# Side-chain substitutions in an antibody Fv directed at a BON domain

The site on this BON domain-containing protein poses a mixed chemical problem. Two helices, a loop and a short strand place charged side chains beside small nonpolar ones and exposed backbone, so a binder must cover nonpolar surface while compensating polar groups for the water they lose.

Target sequence: MSGGAGAAADVEQRAQILPTEPSTRAHKHLAANKADRKLDSSVNKALARADGLDAQNIHVQAKNGEVTLHGSVPEQSQINRATDVASGVKGVTSVKNALKSEPAGN

Starting Fv: VH: QVQLVQSGAEVKKPGSSVKVSCKASGGSLSGGRLGWVRQAPGQGLEWMGVIFLSLGETDYPQRFQGRVTITADESTATAYMELRSLRSDDTAVYYCARIVVDDTGINALLYWGQGTLVTVSS VL: DIQMTQSPSSLSASVGDRVTITCRASDMISSFLNWYQHKPGEAPKLLIYSASNLHTGVPSRFSGSGSGTDFTLTINNLQPEDFATYYCQQSYSTLWSFGGGTKVEIK

This is the structural model for those sequences.
């Protein structure tokens, strides 16, 4: 992912690759977003490899060390497991759990 | 819920190493964080570092960098803290503690081991 | 690293007293501050999390306040079981740190 054209445009153009190097203020925003994406990736990796957790319907949002977990898990016990796994990733300072339990079989 | 049981007291000579174990006897060490804290006689609590159990990373205060290694063995549910190049002022009670995070806002050392006295003397 | 400075280092008080312990952080830590009680021969016990939230089972005579850099633990109607050492601890950075402790002794 390349950098953006300017500070305001950088934020709105995150869905597309823009190579222009931004100002110092926009540079700090890009670094913060980069840290958030790295944390998001690390949390997803941890959730995917964790025993006792079906992570395929878990969606992760990471911002400034706060991780929010959305979606569902097949068993209620996995809700707490997901928080435990996310909290065990370096860079996570808090976990907001918005997961629901949706039993897998009928 | 998690009970942490630590290894027994040790007497060590200066220059040697000590490795304190911390076994989780009602859970696992495959997620969350485990911290280590010590207290020297007449002194306060001192943070020694943490292992982030989901991916196995560690973080140590500068004063312990190069001397401390924190590890975990998931198969035995046991964590270890090794302190090398011991000095007399490393005499302390060493605690492991489980860090709990929940949606009420807790992010704190909630479940503690019983402590391990390490005495360093010639 | 973030340094935590507690004051006073010790105090003497009687049962029934109100005591106040302060904690100051060297950097802004928002409300990411915990308070622990520690008695000899026991492991520390969590009292307050996130500066002002009382942990389950902790008596309501304990309270916490503050944000940013300045924090206070207050014990109202001091009881015999409250004679202990109290520690603040910041949870803002990944490198945690404790205050130096405040020993509350019987007068």

All structures and binding outcomes here are computed rather than measured. Numbering is sequential along each chain, not by an antibody scheme. Each round makes one substitution in the template, the best design up to that point, and is judged against it.

## 1. Heavy-chain Arg33Tyr

The interface after heavy-chain Arg33Tyr is predicted to be far less stable. In the template, this CDR-H1 arginine hydrogen-bonds to the backbone of target Ser87. The variant cannot be placed reliably, so its contacts are unknown, but a rigid phenol may be a poor replacement for a long, flexible hydrogen-bond donor. Arginine stays.

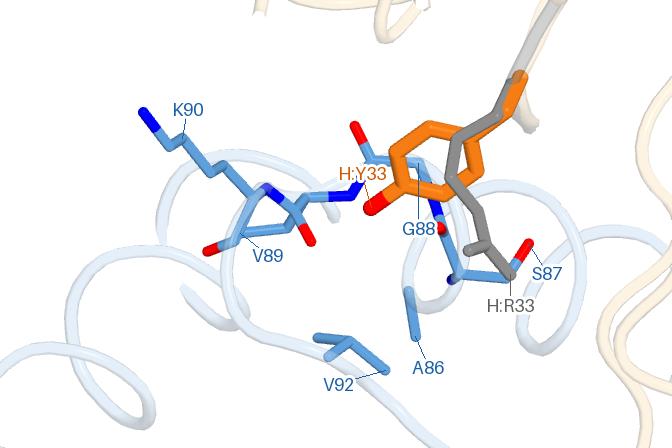
Heavy-chain Arg33Tyr is overlaid on the template pose near target Ser87 and Val92, with the old side chain gray, the new one orange and target residues blue. Here and below, any dashes link polar atoms that lie close in one sampled model; the text counts only contacts that most of the models share.

## 2. Heavy-chain Phe52Glu

The heavy-chain Phe52Glu variant is expected to bind far less avidly than the template. The CDR-H2 phenylalanine lies against target Gly88, Val89 and Lys90, whereas the variant yields no dependable binding geometry. Glutamate might seem a partner for the lysine, but losing the ring and desolvating a carboxylate probably outweigh any attraction. The template is unchanged.

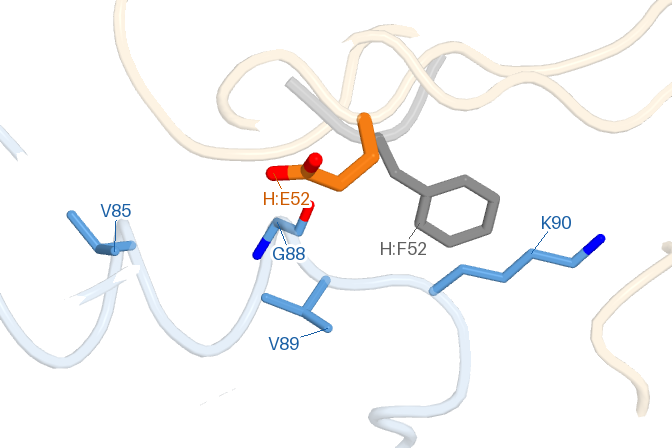
Heavy-chain Phe52Glu is overlaid on the template pose beside target Gly88, Val89 and Lys90.

## 3. Heavy-chain Ser54Phe

Predicted affinity falls with heavy-chain Ser54Phe. This CDR-H2 serine fits against target Val85 and Gly88, hydrogen-bonding to the backbone of the first through its hydroxyl and to that of the second through its own backbone. Phenylalanine rests instead on target Ala46, Arg49 and Ala50, while heavy-chain Leu55 loses contact with target Ser42, Lys45 and Ala46. The new packing apparently does not repay these losses, and serine stays.

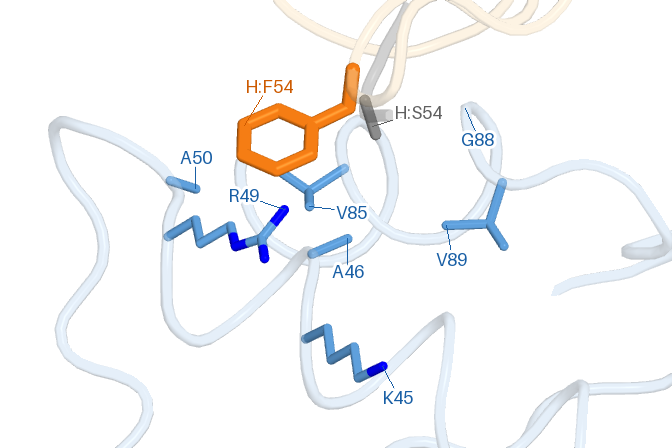
Heavy-chain Ser54Phe is shown with target Ala46, Arg49, Ala50, Val85 and Gly88.

## 4. Heavy-chain Gly32Tyr

Heavy-chain Gly32Tyr, in CDR-H1, is predicted to disfavor binding. Glycine shares a backbone-to-backbone hydrogen bond with target Asp84, whereas tyrosine only grazes target Gly88 in a shifted complex. Heavy-chain Arg33 gains a bond to the backbone of target Val92, but heavy-chain Val101 leaves target Val95. The original close approach may leave no room for a ring, and glycine is retained.

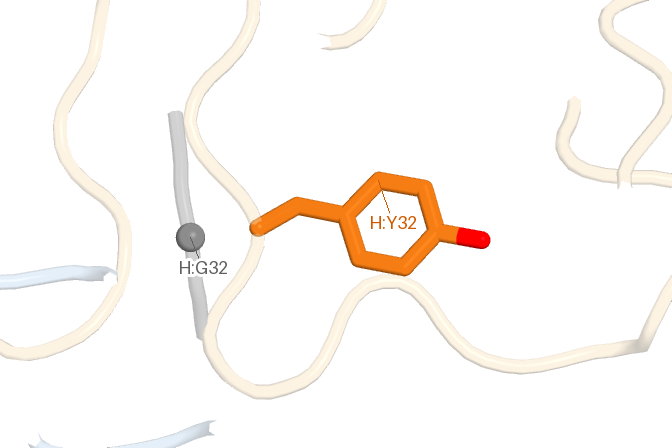
Heavy-chain Gly32Tyr is shown with the earlier binder overlaid on the new pose and no target residue near enough to draw.

## 5. Heavy-chain Ser54Glu

The modelled interface after heavy-chain Ser54Glu is much less stable. Glutamate contacts target Ala46, Val85 and Gly88, and its backbone bonds to target Arg49 and Gly88, but the serine's bond to target Val85 is gone. Heavy-chain Arg33 and Val101 change contacts as in round 4. A likely difficulty is that a carboxylate cannot donate a hydrogen bond to a backbone carbonyl as a hydroxyl can. The substitution is dropped.

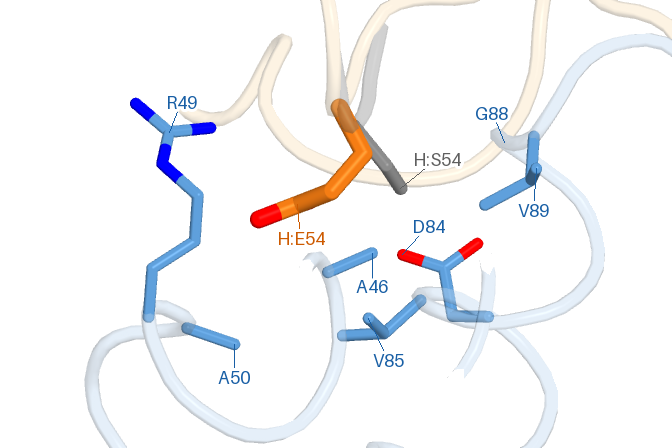
Heavy-chain Ser54Glu is shown with target Ala46, Arg49, Val85 and Gly88.

## 6. Heavy-chain Ser54Gln

The heavy-chain Ser54Gln variant is expected to bind much less avidly than the template. No trustworthy complex emerges to compare with the serine's fit against target Val85 and Gly88. Glutamine is neutral and can donate hydrogen bonds, which suggests that length matters here as well as charge. Serine remains.

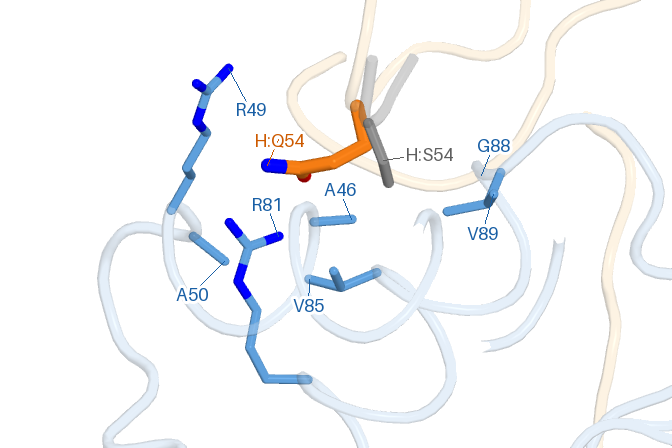
Heavy-chain Ser54Gln is shown with target Arg49, Arg81, Val85 and Gly88.

## 7. Heavy-chain Leu55Ser

Predicted affinity drops sharply with heavy-chain Leu55Ser. The CDR-H2 leucine spans a helical face formed by target Ser42, Lys45, Ala46 and Arg49, where even the charged residues offer nonpolar stems. The variant's placement is too uncertain to assign contacts, but serine is probably too short and polar to cover this patch. Leucine is kept.

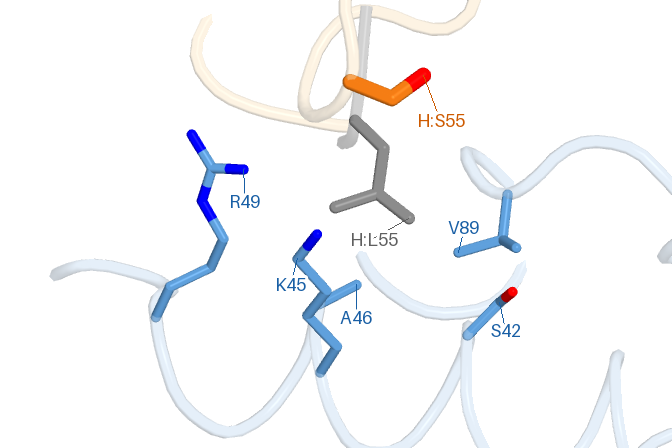
Heavy-chain Leu55Ser is overlaid on the template pose beside target Ser42, Lys45, Ala46 and Arg49.

## 8. Heavy-chain Val101Gln

Heavy-chain Val101Gln, in CDR-H3, has a roughly neutral influence on predicted binding. Valine sits against target Ser87 and Val95, while glutamine hydrogen-bonds to the backbone of target Thr93. Heavy-chain Asn107 loses its own bond to that backbone, and heavy-chain Asp59 loses its salt bridge with target Lys90. The contacts do not fully explain why these losses are tolerated. The template keeps valine.

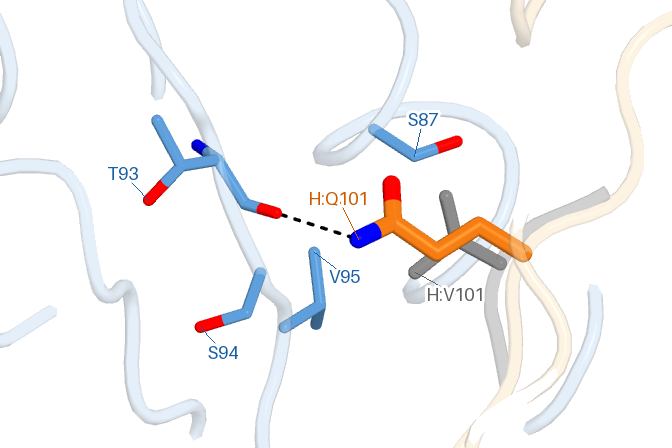
Heavy-chain Val101Gln is shown with target Ser87, Thr93, Ser94 and Val95.

## 9. Heavy-chain Ser54Trp

The interface after heavy-chain Ser54Trp is predicted to be far less stable. The variant has no reliable arrangement on the target. A bulky indole presumably cannot fit where serine approaches the backbone of target Val85 and Gly88, and the substitution is discarded.

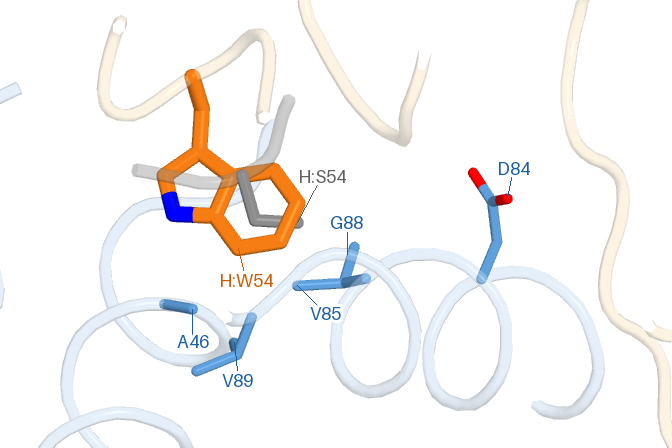
Heavy-chain Ser54Trp is shown with target Ala46, Asp84, Val85 and Gly88.

## 10. Heavy-chain Phe52Tyr

The heavy-chain Phe52Tyr variant is expected to bind more avidly and becomes the template. The ring stays against target Val89 and Lys90, though no longer Gly88, and heavy-chain Arg33 gains hydrogen bonds to the backbone of target Val89 and Val92. Heavy-chain Val101 moves from target Ser87 and Val95 to Thr93, whose backbone loses its bond with heavy-chain Asn107.

Tyrosine preserves the aromatic face that glutamate removes in round 2. Its hydroxyl shows no hydrogen bond to the target, so the benefit may come from a small resettling around the target loop.

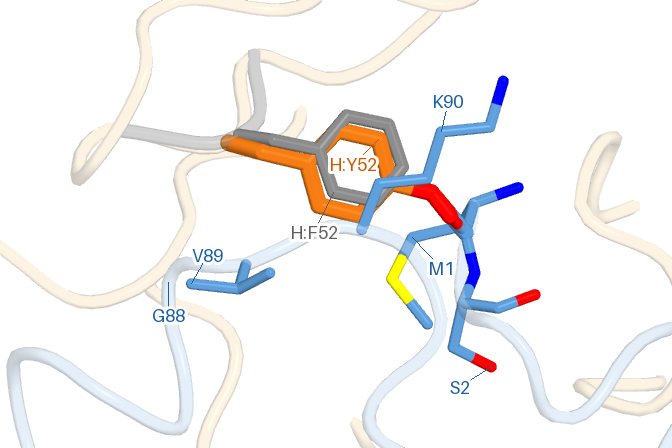
Heavy-chain Phe52Tyr is shown near target Gly88, Val89 and Lys90, with the earlier binder overlaid on the new pose.

## 11. Heavy-chain Asp59Ile

Computed affinity falls steeply with heavy-chain Asp59Ile. The CDR-H2 aspartate forms a salt bridge with target Lys90, which isoleucine touches without offsetting its charge. Heavy-chain Tyr52 gains contact with target Gly88, but heavy-chain Arg33 loses its bond to target Val89 and heavy-chain Val101 leaves target Thr93.

Because the salt bridge also disappears in round 8 without a clear penalty, the cost may lie partly in placing a branched nonpolar group beside the lysine. Aspartate stays.

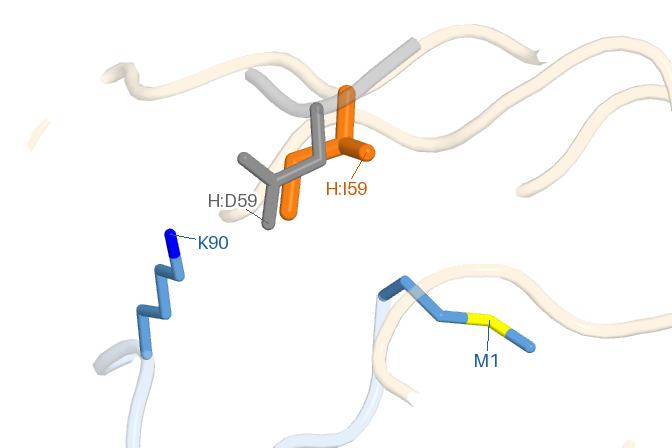
Heavy-chain Asp59Ile is shown with target Met1 and Lys90.

## 12. Heavy-chain Glu57Ala

Heavy-chain Glu57Ala, also in CDR-H2, is predicted to disfavor binding. Both side chains touch target Lys90, so the contacts alone do not account for the decline. Glutamate plausibly attracts the lysine even without a defined salt bridge, and it remains in the template.

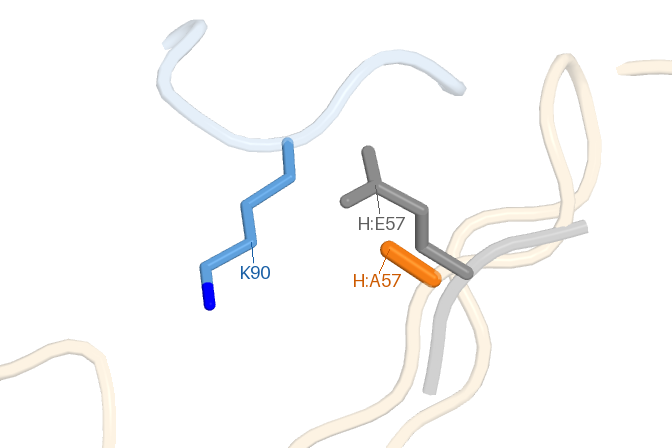
Heavy-chain Glu57Ala is shown beside target Lys90.

## 13. Light-chain Tyr92Leu

The modelled interface after light-chain Tyr92Leu is about as stable as before. This CDR-L3 tyrosine only brushes target Ser2, and leucine makes no persistent contact. The position appears peripheral, with little to lose on removing the ring. The template keeps tyrosine.

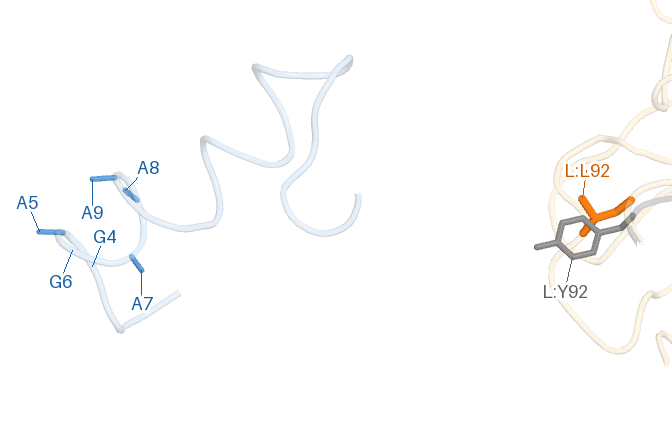
Light-chain Tyr92Leu is shown with the target segment from Gly4 to Ala9.

## 14. Heavy-chain Leu55Phe

The heavy-chain Leu55Phe variant is expected to bind much as the template does. Phenylalanine retains the leucine's contacts with target Ser42, Lys45, Ala46 and Arg49 and also reaches Val89, while heavy-chain Ser54 loses its packing against target Val85. Together with round 7, this suggests that the patch needs nonpolar cover but gains little from extra bulk. Leucine stays.

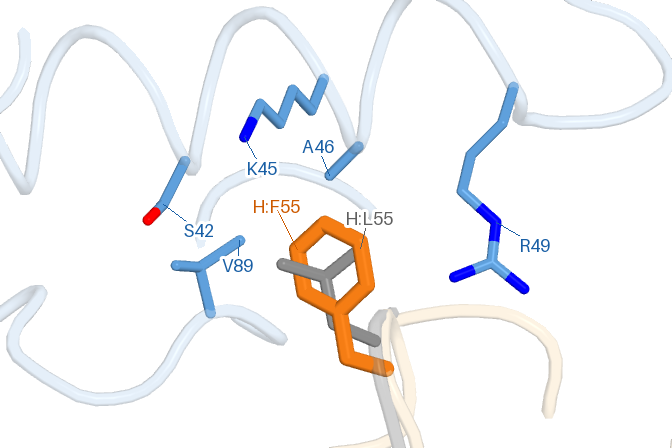
Heavy-chain Leu55Phe is shown with target Ser42, Lys45, Ala46, Arg49 and Val89.

## 15. Heavy-chain Leu53Phe

Predicted affinity rises with heavy-chain Leu53Phe, which enters the template. Either residue at this CDR-H2 position makes only glancing contact with target Gly88, and heavy-chain Arg33 loses its bond to the backbone of target Val89. These contacts do not explain the gain. The ring might help shape the binder loop that presents heavy-chain Tyr52 and Ser54.

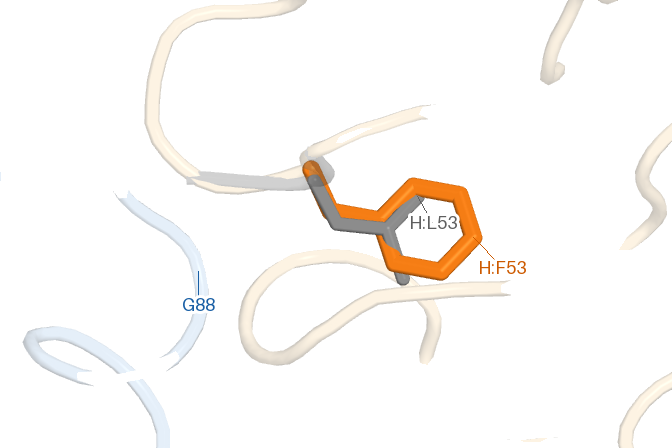
Heavy-chain Leu53Phe is shown beside target Gly88.

## 16. Light-chain Trp96Tyr

Light-chain Trp96Tyr, in CDR-L3, is predicted to favor binding and is carried forward. Neither residue holds a consistent contact with the target. Elsewhere, light-chain Phe32 settles onto target Thr93 and Ser94, and heavy-chain Asp59 adds packing against target Lys90, while heavy-chain Asp103 loses a backbone-to-backbone bond with target Val95. The effect seems indirect, with the smaller ring perhaps letting neighboring binder loops seat differently.

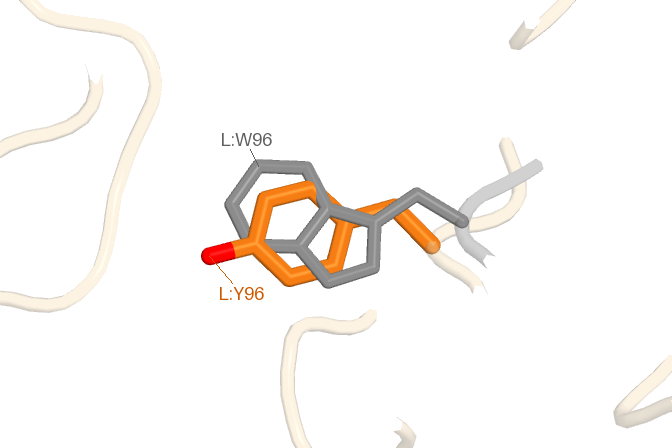
Light-chain Trp96Tyr is shown with no target residue near enough to draw.

## 17. Heavy-chain Ser54Asn

The interface after heavy-chain Ser54Asn is predicted to be much less stable. Asparagine keeps the backbone bond with target Gly88, but loses the bond to Val85 and lies against Ala46 and Val89 instead. As in round 3, heavy-chain Leu55 parts from target Ser42, Lys45 and Ala46. Even a modest polar enlargement seems to disturb the fit, although size alone cannot explain why phenylalanine is less damaging. Serine is retained.

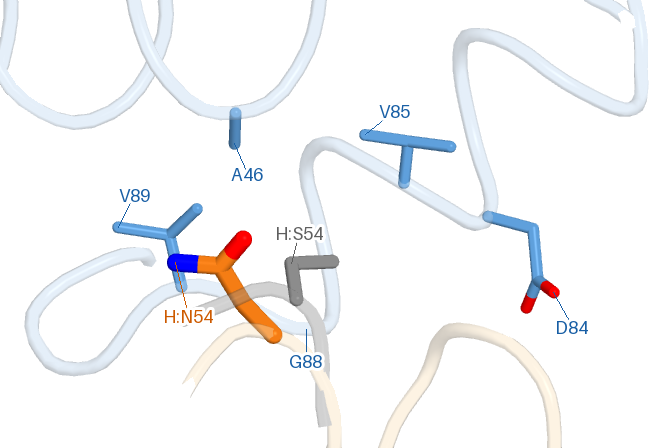
Heavy-chain Ser54Asn is shown with target Ala46, Val85, Gly88 and Val89.

## The resulting design

The best design is the template from round 16, carrying heavy-chain Phe52Tyr + heavy-chain Leu53Phe + light-chain Trp96Tyr. Its predicted binding is far better than that of the starting Fv, and its interface is modelled with confidence.

Final Fv: VH: QVQLVQSGAEVKKPGSSVKVSCKASGGSLSGGRLGWVRQAPGQGLEWMGVIYFSLGETDYPQRFQGRVTITADESTATAYMELRSLRSDDTAVYYCARIVVDDTGINALLYWGQGTLVTVSS VL: DIQMTQSPSSLSASVGDRVTITCRASDMISSFLNWYQHKPGEAPKLLIYSASNLHTGVPSRFSGSGSGTDFTLTINNLQPEDFATYYCQQSYSTLYSFGGGTKVEIK

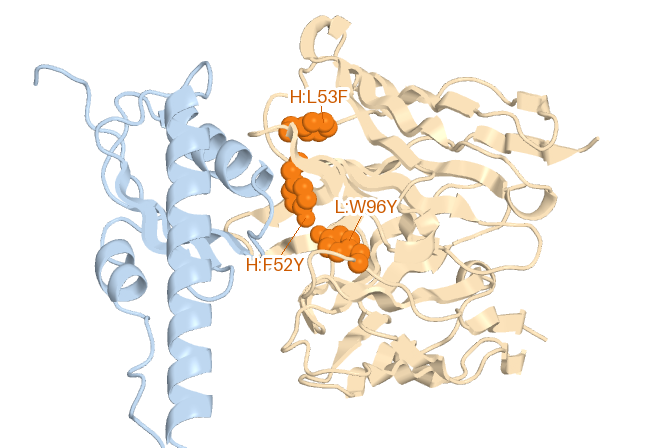
The whole final complex is shown with the target pale blue, the binder pale orange and the side chains that differ from the start as orange spheres.

## What the target wants from a binder

The predictions favor an interface centered on CDR-H2. Heavy-chain position 52 is best served by an aromatic ring over target Gly88 to Lys90, with tyrosine preferred to phenylalanine. Heavy-chain position 54 favors serine, which bonds to the helix backbone and outperforms every larger residue tried. Heavy-chain position 55 needs a sizable nonpolar group against the other helix, and heavy-chain positions 57 and 59 favor acids beside target Lys90.

In CDR-H1, heavy-chain Gly32 and Arg33 engage target backbone, and each is preferred to tyrosine. The final model also pairs heavy-chain Ser30 with target Arg81, heavy-chain Arg98 with target Asp84, and heavy-chain Asp103 with target Lys96 and Asn97, though no round tests these positions. Residues with little direct contact matter too, as heavy-chain Phe53 and light-chain Tyr96 each improve predicted binding.

The predictions argue against enlarging heavy-chain Ser54, crowding heavy-chain Gly32, trading the nonpolar cover at heavy-chain positions 52 and 55 for charged or small polar groups, and removing either acid near target Lys90. They favor conservative aromatic substitutions that preserve this core chemistry.